Target: an alpha/beta hydrolase from Clostridium.

Target sequence: MNSFNIEKQSMWKCITKNKLICNESDTLAIILPGLGYTLDKALLDYSKQLILDFKFDCLGIEYGFQVSREAFNRQDENDIRELLLETLDIIFSALELRRGKYKRIILIGKSLGTVLQSRIDKEIKENYDIHIKNIYLTPINETFKENLGKEGLIITGTKDTLISSENLEKIKSEGLRVLEIEDAGHSLCIKGNVLRSIKALEIIIENIKDYLERM

Starting binder sequence: SRNLPKLQRYARQIVQYLQHIAQIGLARMPGMTEREKRAYRKRFKKTYLRLFRQLRESGRKALRTREDLREFRATLREVKRRYREFYRALRRN

Backbone model:
Amino acid sequence: MNSFNIEKQSMWKCITKNKLICNESDTLAIILPGLGYTLDKALLDYSKQLILDFKFDCLGIEYGFQVSREAFNRQDENDIRELLLETLDIIFSALELRRGKYKRIILIGKSLGTVLQSRIDKEIKENYDIHIKNIYLTPINETFKENLGKEGLIITGTKDTLISSENLEKIKSEGLRVLEIEDAGHSLCIKGNVLRSIKALEIIIENIKDYLERM
Amino acid sequence: SRNLPKLQRYARQIVQYLQHIAQIGLARMPGMTEREKRAYRKRFKKTYLRLFRQLRESGRKALRTREDLREFRATLREVKRRYREFYRALRRN
């Protein structure tokens, strides 16, 4: 197992490191953080560990604004477009470095990362013959400005205020696989109850493992 | 102003992205039919037009001085020139 960084000069005046872990797999997982939910947070760190347990390759995306601690407005489409291009540049650099290696990509996004996922899915499919699977952790209303694919796992909390009941009903009515965590907010934690939050995390990771097994 | 350098950097980012797309296409084209090659070039052009429109719109919203607008128009011309270079490379194959 080898690892190295795909270092990129960010438009937010920093260098992002974007760690790529190689297990000589034809499957690459790409992990897209949230606005403040970085790669080191429990959901994404444990998702990474699962990916590595499956012996898949793993690319962790860093956002320049997080590294530089600059503001980012997820409701400003110009901010989204700039972040998307920077993220795609990192992803395409990884795919070209590993030219011909990957037949399958797993996109795993948290919150803001889910906004990027459908756009990244489309751009990769337009340029590569690669099958893409999606895991959406706490999608937000901005996520639904683009159509979701018909294939994917969606995990959301019943008390998450960043997704409307209309959008939640839409994904359920379209037959997508949805896991709802009762009483959980946007972090998929249950406020004021650490033990229930740990149990919720276990349920979430078990469902991700099951999804990865059935791919 | 501060906005012009940001837009110029975004323009360079667009060019870099288009370059990566073109390089991917050139690597794959020996294995494509002529129909597939035409479809690839069409998608490449569509991507360029979308990104160019977004860049132009961003500049119109952000830039106010005559000097900044002149510099930005030069930036747009450079993006178009680089796109044409990449597109010609895709056509040759």
């Amino acid at each position: 197992m080898n690892s190295f960084n795909i270092e990129k000069q960010s438009m937010w005046k920093c260098i992002t490191k974007n760690k790529l872990i190689c297990n000589e797999s034809d499957t690459l997982a790409i992990i897209l953080p949230g606005l403040g939910y970085t790669l080191d947070k429990a959901l994404l760190d444990y998702s990474k560990q699962l990916i590595l347990d499956f012996k898949f390759d793993c690319l962790g995306i860093e956002y320049g604004f997080q590294v530089s601690r600059e503001a980012f407005n997820r409701q400003d489409e110009n901010d989204i477009r700039e972040l998307l291009l920077e993220t795609l540049d990192i992803i395409f650099s990884a795919l070209e470095l590993r030219r011909g290696k990957y037949k399958r990509i797993i996109l795993i996004g948290k919150s803001l990362g889910t906004v990027l996922q459908s756009r990244i899915d489309k751009e990769i499919k337009e340029n590569y013959d690669i099958h893409i699977k999606n895991i959406y952790l706490t999608p937000i209303n901005e996520t639904f400005k683009e159509n979701l694919g018909k294939e994917g796992l969606i995990i959301t909390g019943t008390k998450d205020t960043l997704i409307s009941s209309e959008n939640l009903e839409k994904i359920k009515s379209e037959g997508l696989r949805v896991l709802e965590i009762e009483d959980a907010g946007h972090s998929l934690c249950i406020k004021g109850n650490v033990l229930r939050s740990i149990k919720a995390l276990e349920i979430i990771i078990e469902n991700i493992k099951d999804y990865l097994e059935r791919m | 102003s501060r906005n012009l350098p940001k837009l110029q950097r975004y323009a360079r980012q667009i060019v870099q992205y288009l370059q990566h797309i073109a390089q991917i296409g050139l690597a794959r084209m020996p294995g494509m039919t002529e129909r597939e090659k035409r479809a690839y070039r069409k998608r490449f052009k569509k991507t360029y037009l979308r990104l160019f429109r977004q860049l132009r719109e961003s500049g119109r919203k952000a830039l106010r001085t005559r000097e900044d607008l002149r510099e930005f128009r030069a930036t747009l011309r450079e993006v178009k020139r680089r796109y044409r270079e990449f597109y010609r490379a895709l056509r040759r194959n």

All structures and outcomes here come from comparing computed models, and none is measured.

## Design 1

Q: The starting binder is the first baseline. What does Tyr17→Leu, in its first helix, do?

A: It is predicted to destabilize the complex severely. Tyr17 lies against the target's Leu85, Leu88 and Phe92 and hydrogen-bonds to its Glu123. With leucine, the model cannot place the binder reliably. Leucine is hydrophobic, but probably too small to cover this patch as an aromatic ring does. Tyr17 stays.

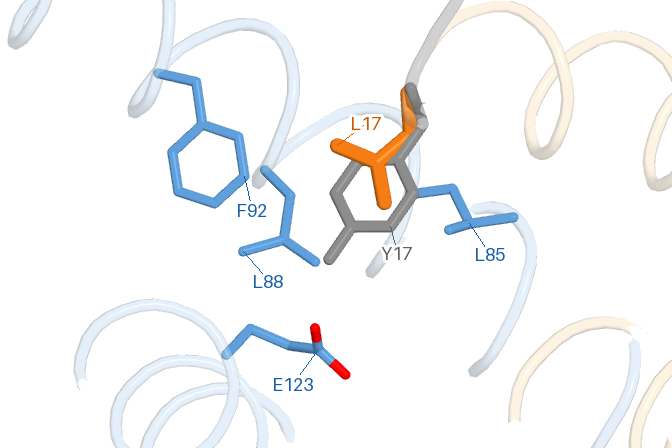
Tyr17→Leu, with the old side chain in gray, the new one in orange, and target Leu85, Leu88, Phe92 and Glu123 in blue. In every panel, a dashed line is a polar contact in that particular model; the text goes by what most predictions agree on, which may be fewer bonds.

## Design 2

Q: How does Tyr17→Arg fare at the same binder position?

A: Predicted affinity decreases sharply, and again no dependable binding arrangement emerges. Arginine could in principle pair with target Glu123, but its charged group is presumably a poor substitute for a ring among the target's leucines and phenylalanine. The baseline is unchanged.

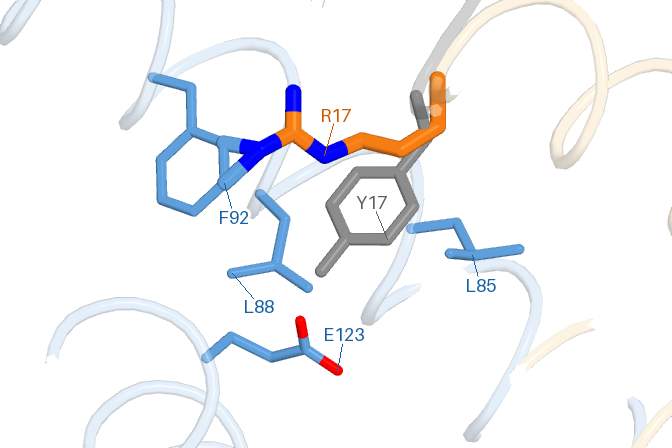
Tyr17→Arg beside target Leu85, Leu88, Phe92 and Glu123.

## Design 3

Q: What follows from His20→Arg, one turn along the binder's first helix?

A: It is predicted to stabilize the complex greatly. Histidine hydrogen-bonds to target Asp89. Arginine forms a salt bridge there, rests against target Phe92 and Ser93, and hydrogen-bonds to that serine. Its positive charge and longer reach plausibly suit an acid at the edge of a hydrophobic patch. Elsewhere, binder Gln13 gains contact with target Met11, while binder Arg43 stops packing against target Glu126. Arg20 joins the baseline.

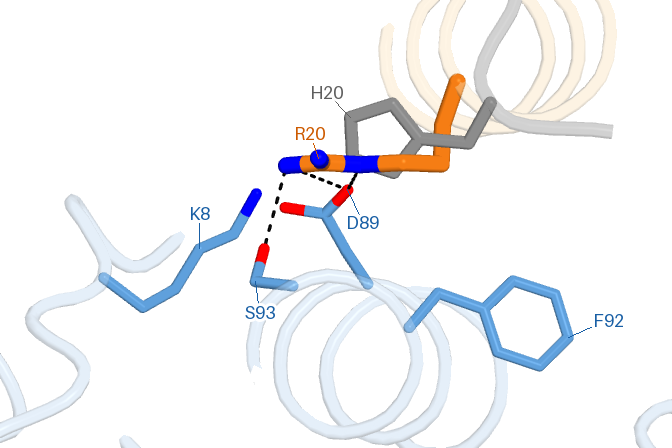
His20→Arg with target Lys8, Asp89, Phe92 and Ser93.

## Design 4

Q: What happens with Ile21→Glu at the next binder position?

A: The design is far less likely to bind, by the model, which finds no convincing placement for it. Ile21 sits against target Phe92, and the likely problem is the cost of stripping water from a carboxylate beside that nonpolar ring. The baseline keeps Ile21.

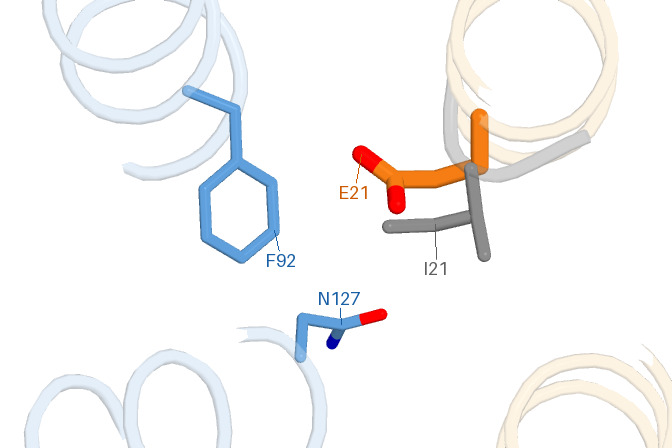
Ile21→Glu near target Phe92 and Asn127.

## Design 5

Q: How does the binder respond to Tyr10→Glu and Ile21→Ser in its first helix, plus Arg43→Lys in its second?

A: The combination is predicted to be very damaging. Tyr10 lies across target Arg81, Glu82 and Leu85. Glu10 gains a salt bridge to Arg81, but loses Leu85 and brings negative charge close to Glu82. Ser21 trades contact with target Phe92 for a hydrogen bond to target Asn127. Lys43 touches target Glu126 without arginine's hydrogen bond to its backbone.

Lost hydrophobic packing may outweigh the new polar contacts, though no single mutation can be blamed. None is kept.

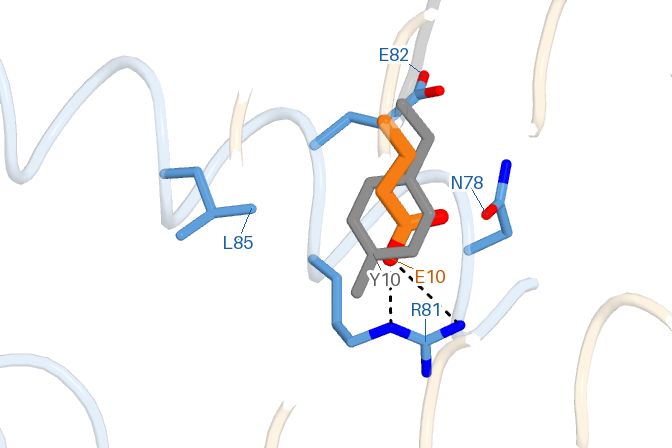
Tyr10→Glu with target Asn78, Arg81, Glu82 and Leu85.

## Design 6

Q: What is the effect of Gln13→Ala in the binder's first helix?

A: Predicted affinity increases. Alanine keeps glutamine's contacts with target Met11 and Leu85 but gives up those with target Glu82, including a backbone hydrogen bond. Meanwhile, binder Arg9 gains packing against target Trp12 and Glu82, and binder Tyr10 against target Asn78. A small, helix-favoring residue may let its neighbors settle more closely. Ala13 is carried forward.

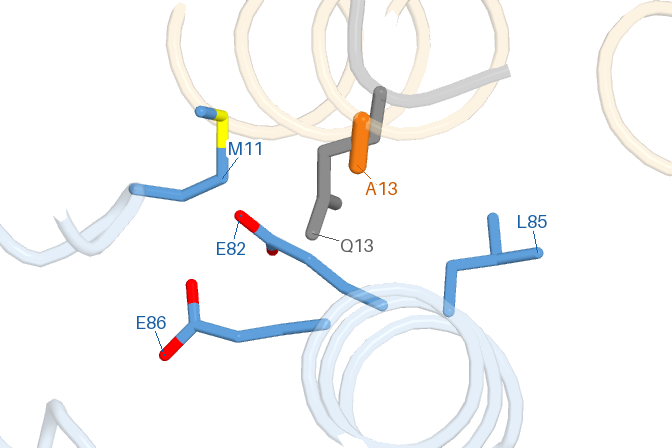
Gln13→Ala among target Met11, Glu82, Leu85 and Glu86.

## Design 7

Q: What does Leu69→Lys do in the binder's third helix?

A: It is predicted to be tolerated, with little effect either way. Neither side chain makes lasting contact with the target, which probably explains why the added charge hardly matters. The baseline retains Leu69.

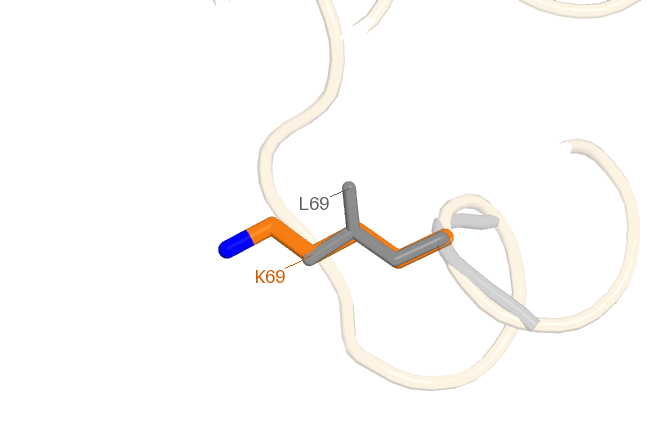
Leu69→Lys, with no target residue near enough to draw.

## Design 8

Q: What comes of combining Ala13→Tyr, Gln16→Lys and Ala27→Asp along the binder's first helix?

A: The set is predicted to destabilize the complex strongly. Tyr13 still touches target Met11 and Leu85 and adds a hydrogen bond to the Met11 backbone. Lys16 replaces a hydrogen bond to target Lys8 with a salt bridge to target Asp89. Ala27 only grazes target Arg99, whereas Asp27 places negative charge near target Glu96.

Binder Arg20 also ends up near the like-charged target Lys8, and the contacts with target Trp12 and Asn78 that came with Ala13 disappear. Repulsion and crowding could both contribute, but their effects cannot be separated. The baseline stands.

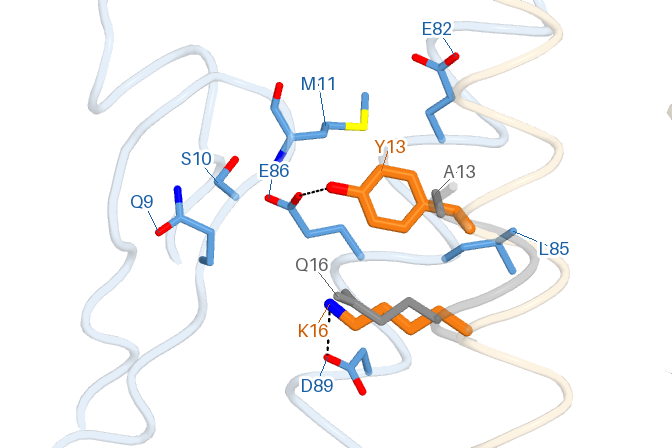
Ala13→Tyr and Gln16→Lys with target residues including Met11, Glu82, Leu85 and Asp89.

## Design 9

Q: How does Ile21→Leu in the binder's first helix compare with the baseline?

A: Predicted affinity is about the same. Both isomers rest against target Phe92, suggesting that hydrophobic character matters more here than where the side chain branches. The baseline is unchanged.

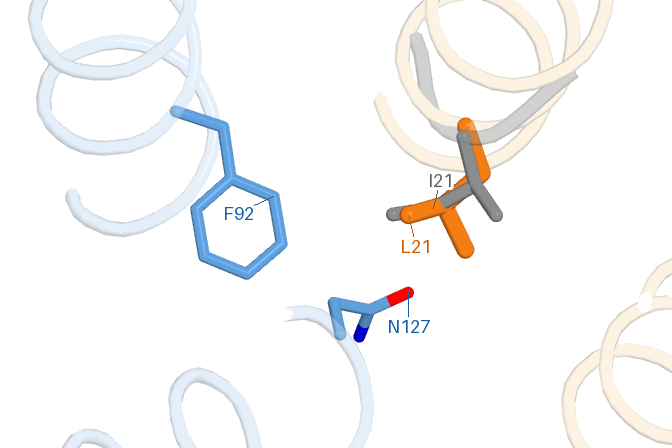
Ile21→Leu beside target Phe92 and Asn127.

## Design 10

Q: What do Arg12→Tyr, Arg20→Asn and Ile24→Arg, all in the binder's first helix, do together?

A: Predicted affinity decreases steeply. Tyr12 packs against target Met11, which Arg12 only brushes, and Arg24 keeps isoleucine's contacts with target Phe92 and Glu96. Asn20 hydrogen-bonds to target Asp89 but loses the salt bridge and no longer reaches target Phe92 or Ser93. Binder Tyr10 and Ala13 also lose target Leu85, and binder Tyr17 loses its hydrogen bond to target Glu123.

Design 3 makes the removal of Arg20 a reasonable suspect, although this design does not isolate it. All three mutations are dropped.

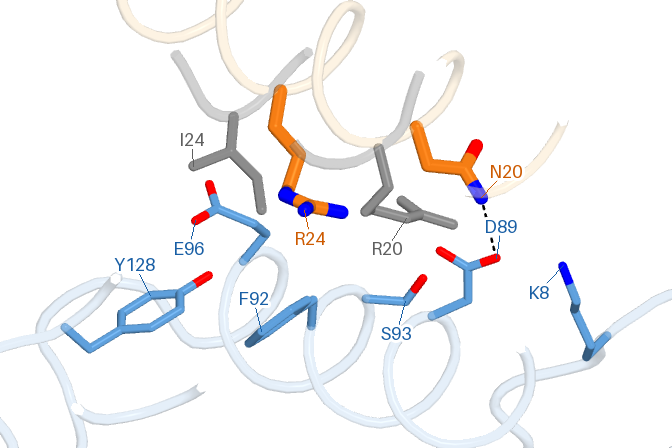
Arg20→Asn and Ile24→Arg with target residues including Asp89, Phe92, Ser93 and Glu96.

## Design 11

Q: What is the result of Arg50→Asn in the binder's second helix?

A: The design is about as likely to bind as the baseline, by the model. Arg50 forms a salt bridge with target Glu123, while asparagine has no persistent partner. The bridge seems to add little, perhaps because water competes well for both charges. Arg50 remains.

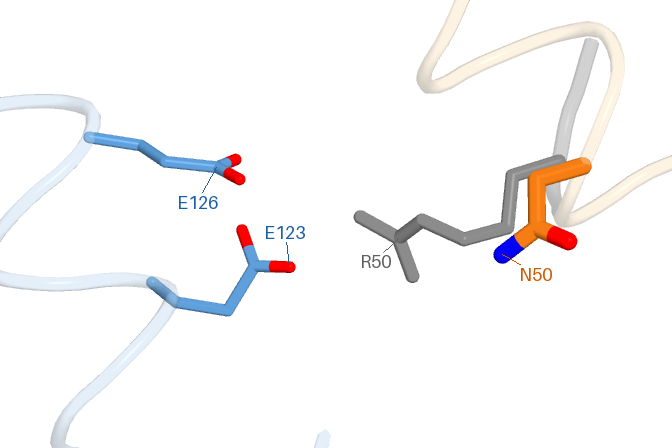
Arg50→Asn near target Glu123 and Glu126.

## Design 12

Q: How does Arg9→Lys, early in the binder's first helix, affect the complex?

A: Predicted stability is essentially unchanged. Like arginine, lysine lies against target Met11, Trp12 and Glu82 and forms a salt bridge with that glutamate. Either long, positively charged side chain appears to fit. The baseline keeps Arg9.

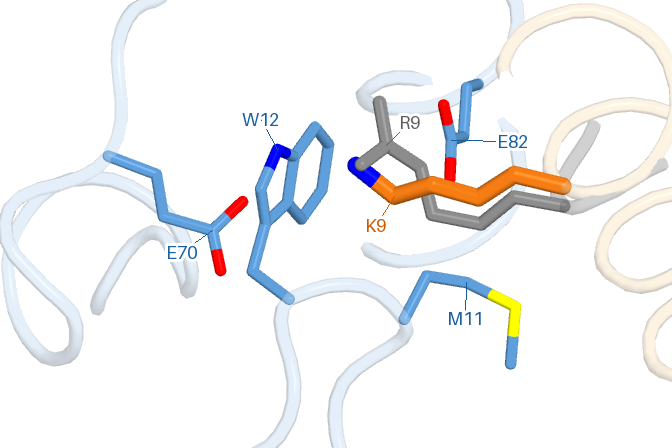
Arg9→Lys with target Met11, Trp12, Glu70 and Glu82.

## Design 13

Q: What about Arg9→Phe at the same binder position?

A: It is predicted to be highly damaging. Phenylalanine holds on to target Met11 alone, losing Trp12 and both the packing and the salt bridge with Glu82. This partly acidic site probably prefers a flexible side chain with a polar tip to a rigid, nonpolar ring. The mutation is not kept.

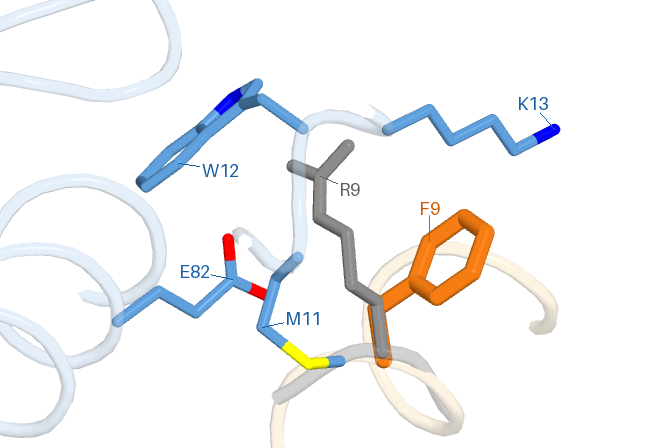
Arg9→Phe with target Met11, Trp12, Lys13 and Glu82.

## Design 14

Q: What does Ile24→Met do farther along the binder's first helix?

A: It is predicted to be tolerated, without a clear gain. Methionine preserves the contacts with target Phe92 and Glu96 and extends to Asn127 and Tyr128. The cost of ordering a more flexible side chain may offset the extra packing. Ile24 stays.

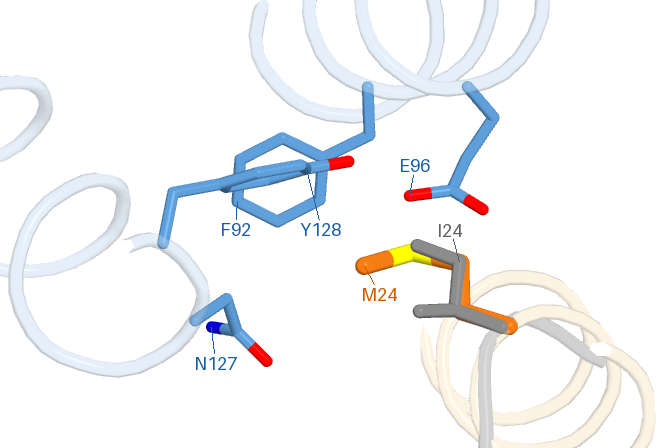
Ile24→Met among target Phe92, Glu96, Asn127 and Tyr128.

## Design 15

Q: How does Tyr40→Trp in the binder's second helix fare?

A: Predicted affinity holds level. Each ring only skims target Asn127, so the position seems too peripheral for a larger aromatic group to matter. The baseline retains Tyr40.

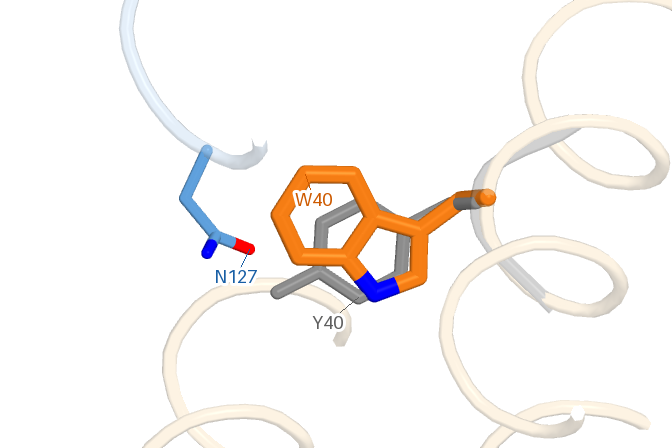
Tyr40→Trp near target Asn127.

## Design 16

Q: What happens with Tyr17→Trp in the binder's first helix?

A: The complex is predicted to be about as stable as before. Tryptophan covers target Leu85, Leu88 and Phe92 and also touches Asp89. The hydrogen bond to target Glu123 goes, as does the contact between binder Leu51 and target Leu85. Taken with designs 1 and 2, this suggests that position 17 depends on a broad aromatic surface more than on tyrosine's hydroxyl. Tyr17 remains.

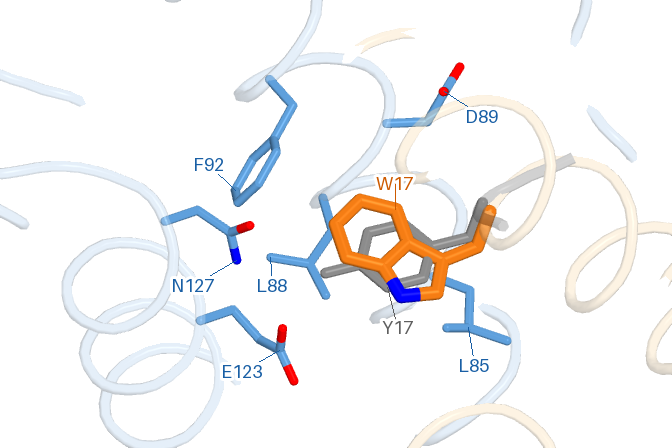
Tyr17→Trp with target residues including Leu85, Leu88, Asp89, Phe92 and Glu123.

## Design 17

Q: What is the joint effect of Ile21→Leu, Ser58→Gly and Glu71→Arg, in the binder's first, second and third helices respectively?

A: The combination is predicted to be advantageous. Leu21 keeps the contact with target Phe92, and Gly58 uses its backbone to hydrogen-bond to target Asn78, which is also serine's partner. Position 71 has no stable target contact before or after, and binder Lys6 loses a salt bridge to target Asp76.

These contacts do not explain the gain. Ile21→Leu alone is neutral in design 9, and neither other mutation is tested separately, so the credit belongs to the set. All three enter the baseline.

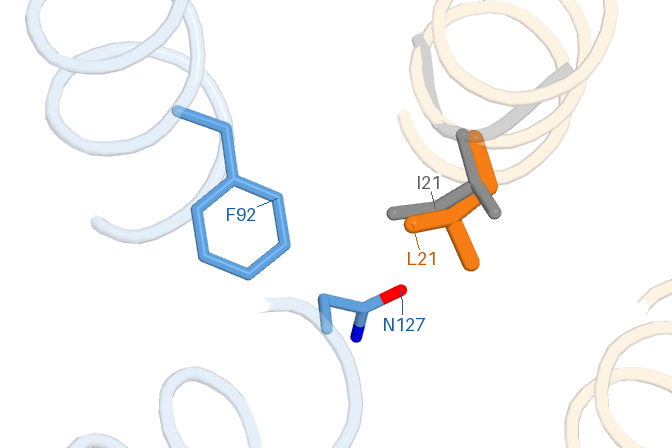
Ile21→Leu with target Phe92 and Asn127.

## Design 18

Q: What does Arg9→Gln do in the first helix of this baseline?

A: It is predicted to be tolerated, leaving the design about level. Arg9 here forms salt bridges with target Glu70 and Glu82. Glutamine loses these and the contact with target Trp12, but still lies against Met11 and Glu82 and hydrogen-bonds to the latter. Alongside lysine and phenylalanine, this suggests that a polar partner for Glu82 matters more than a full charge. Arg9 stays.

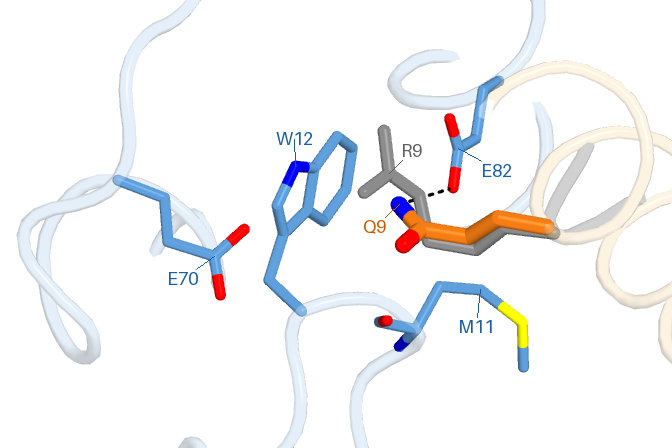
Arg9→Gln with target Met11, Trp12, Glu70 and Glu82.

## The final design

Design 17 is the best overall, with predicted affinity far above that of the starting binder. It carries Gln13→Ala, His20→Arg, Ile21→Leu, Ser58→Gly and Glu71→Arg.

Final binder sequence: SRNLPKLQRYARAIVQYLQRLAQIGLARMPGMTEREKRAYRKRFKKTYLRLFRQLREGGRKALRTREDLRRFRATLREVKRRYREFYRALRRN

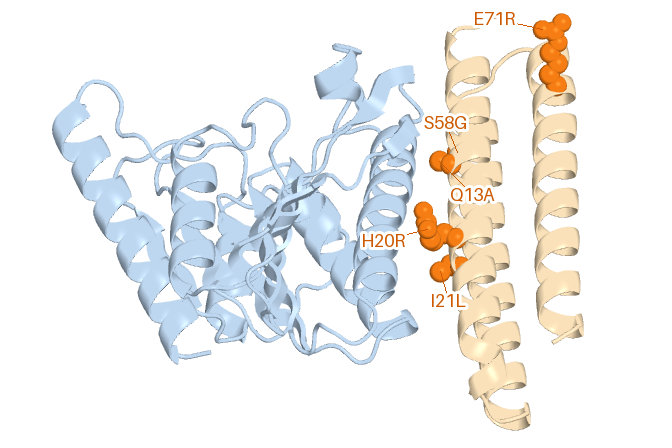
The whole final complex, with the target in pale blue, the binder in pale orange, and side chains that differ from the start as orange spheres.

## What this target wants

The predictions favor a binder whose first helix covers the target's hydrophobic Leu85, Leu88 and Phe92 while offering polar partners to the surrounding acids. At the center, they favor a large aromatic residue at binder position 17, either tyrosine or tryptophan, and leucine or isoleucine at 21. Arginine is preferred at 20, where it reaches both target Asp89 and Phe92.

Along the same binder helix, position 13 does best with a small alanine, and 24 accepts isoleucine or methionine. Position 9 takes arginine, lysine or glutamine, each able to bond with target Glu82. Binder Tyr10 adds packing against target Leu85, though its contribution is never isolated. The second helix supplies supporting contacts through Leu51, Gln54 and Gly58, while its Arg50 salt bridge appears dispensable.

The predictions argue against leucine or arginine at binder position 17, glutamate at 21 and phenylalanine at 9. More tentatively, because the evidence comes from combined mutations, they discourage bulk at 13, a short side chain at 20, and acidic residues facing target Glu82 or Glu96.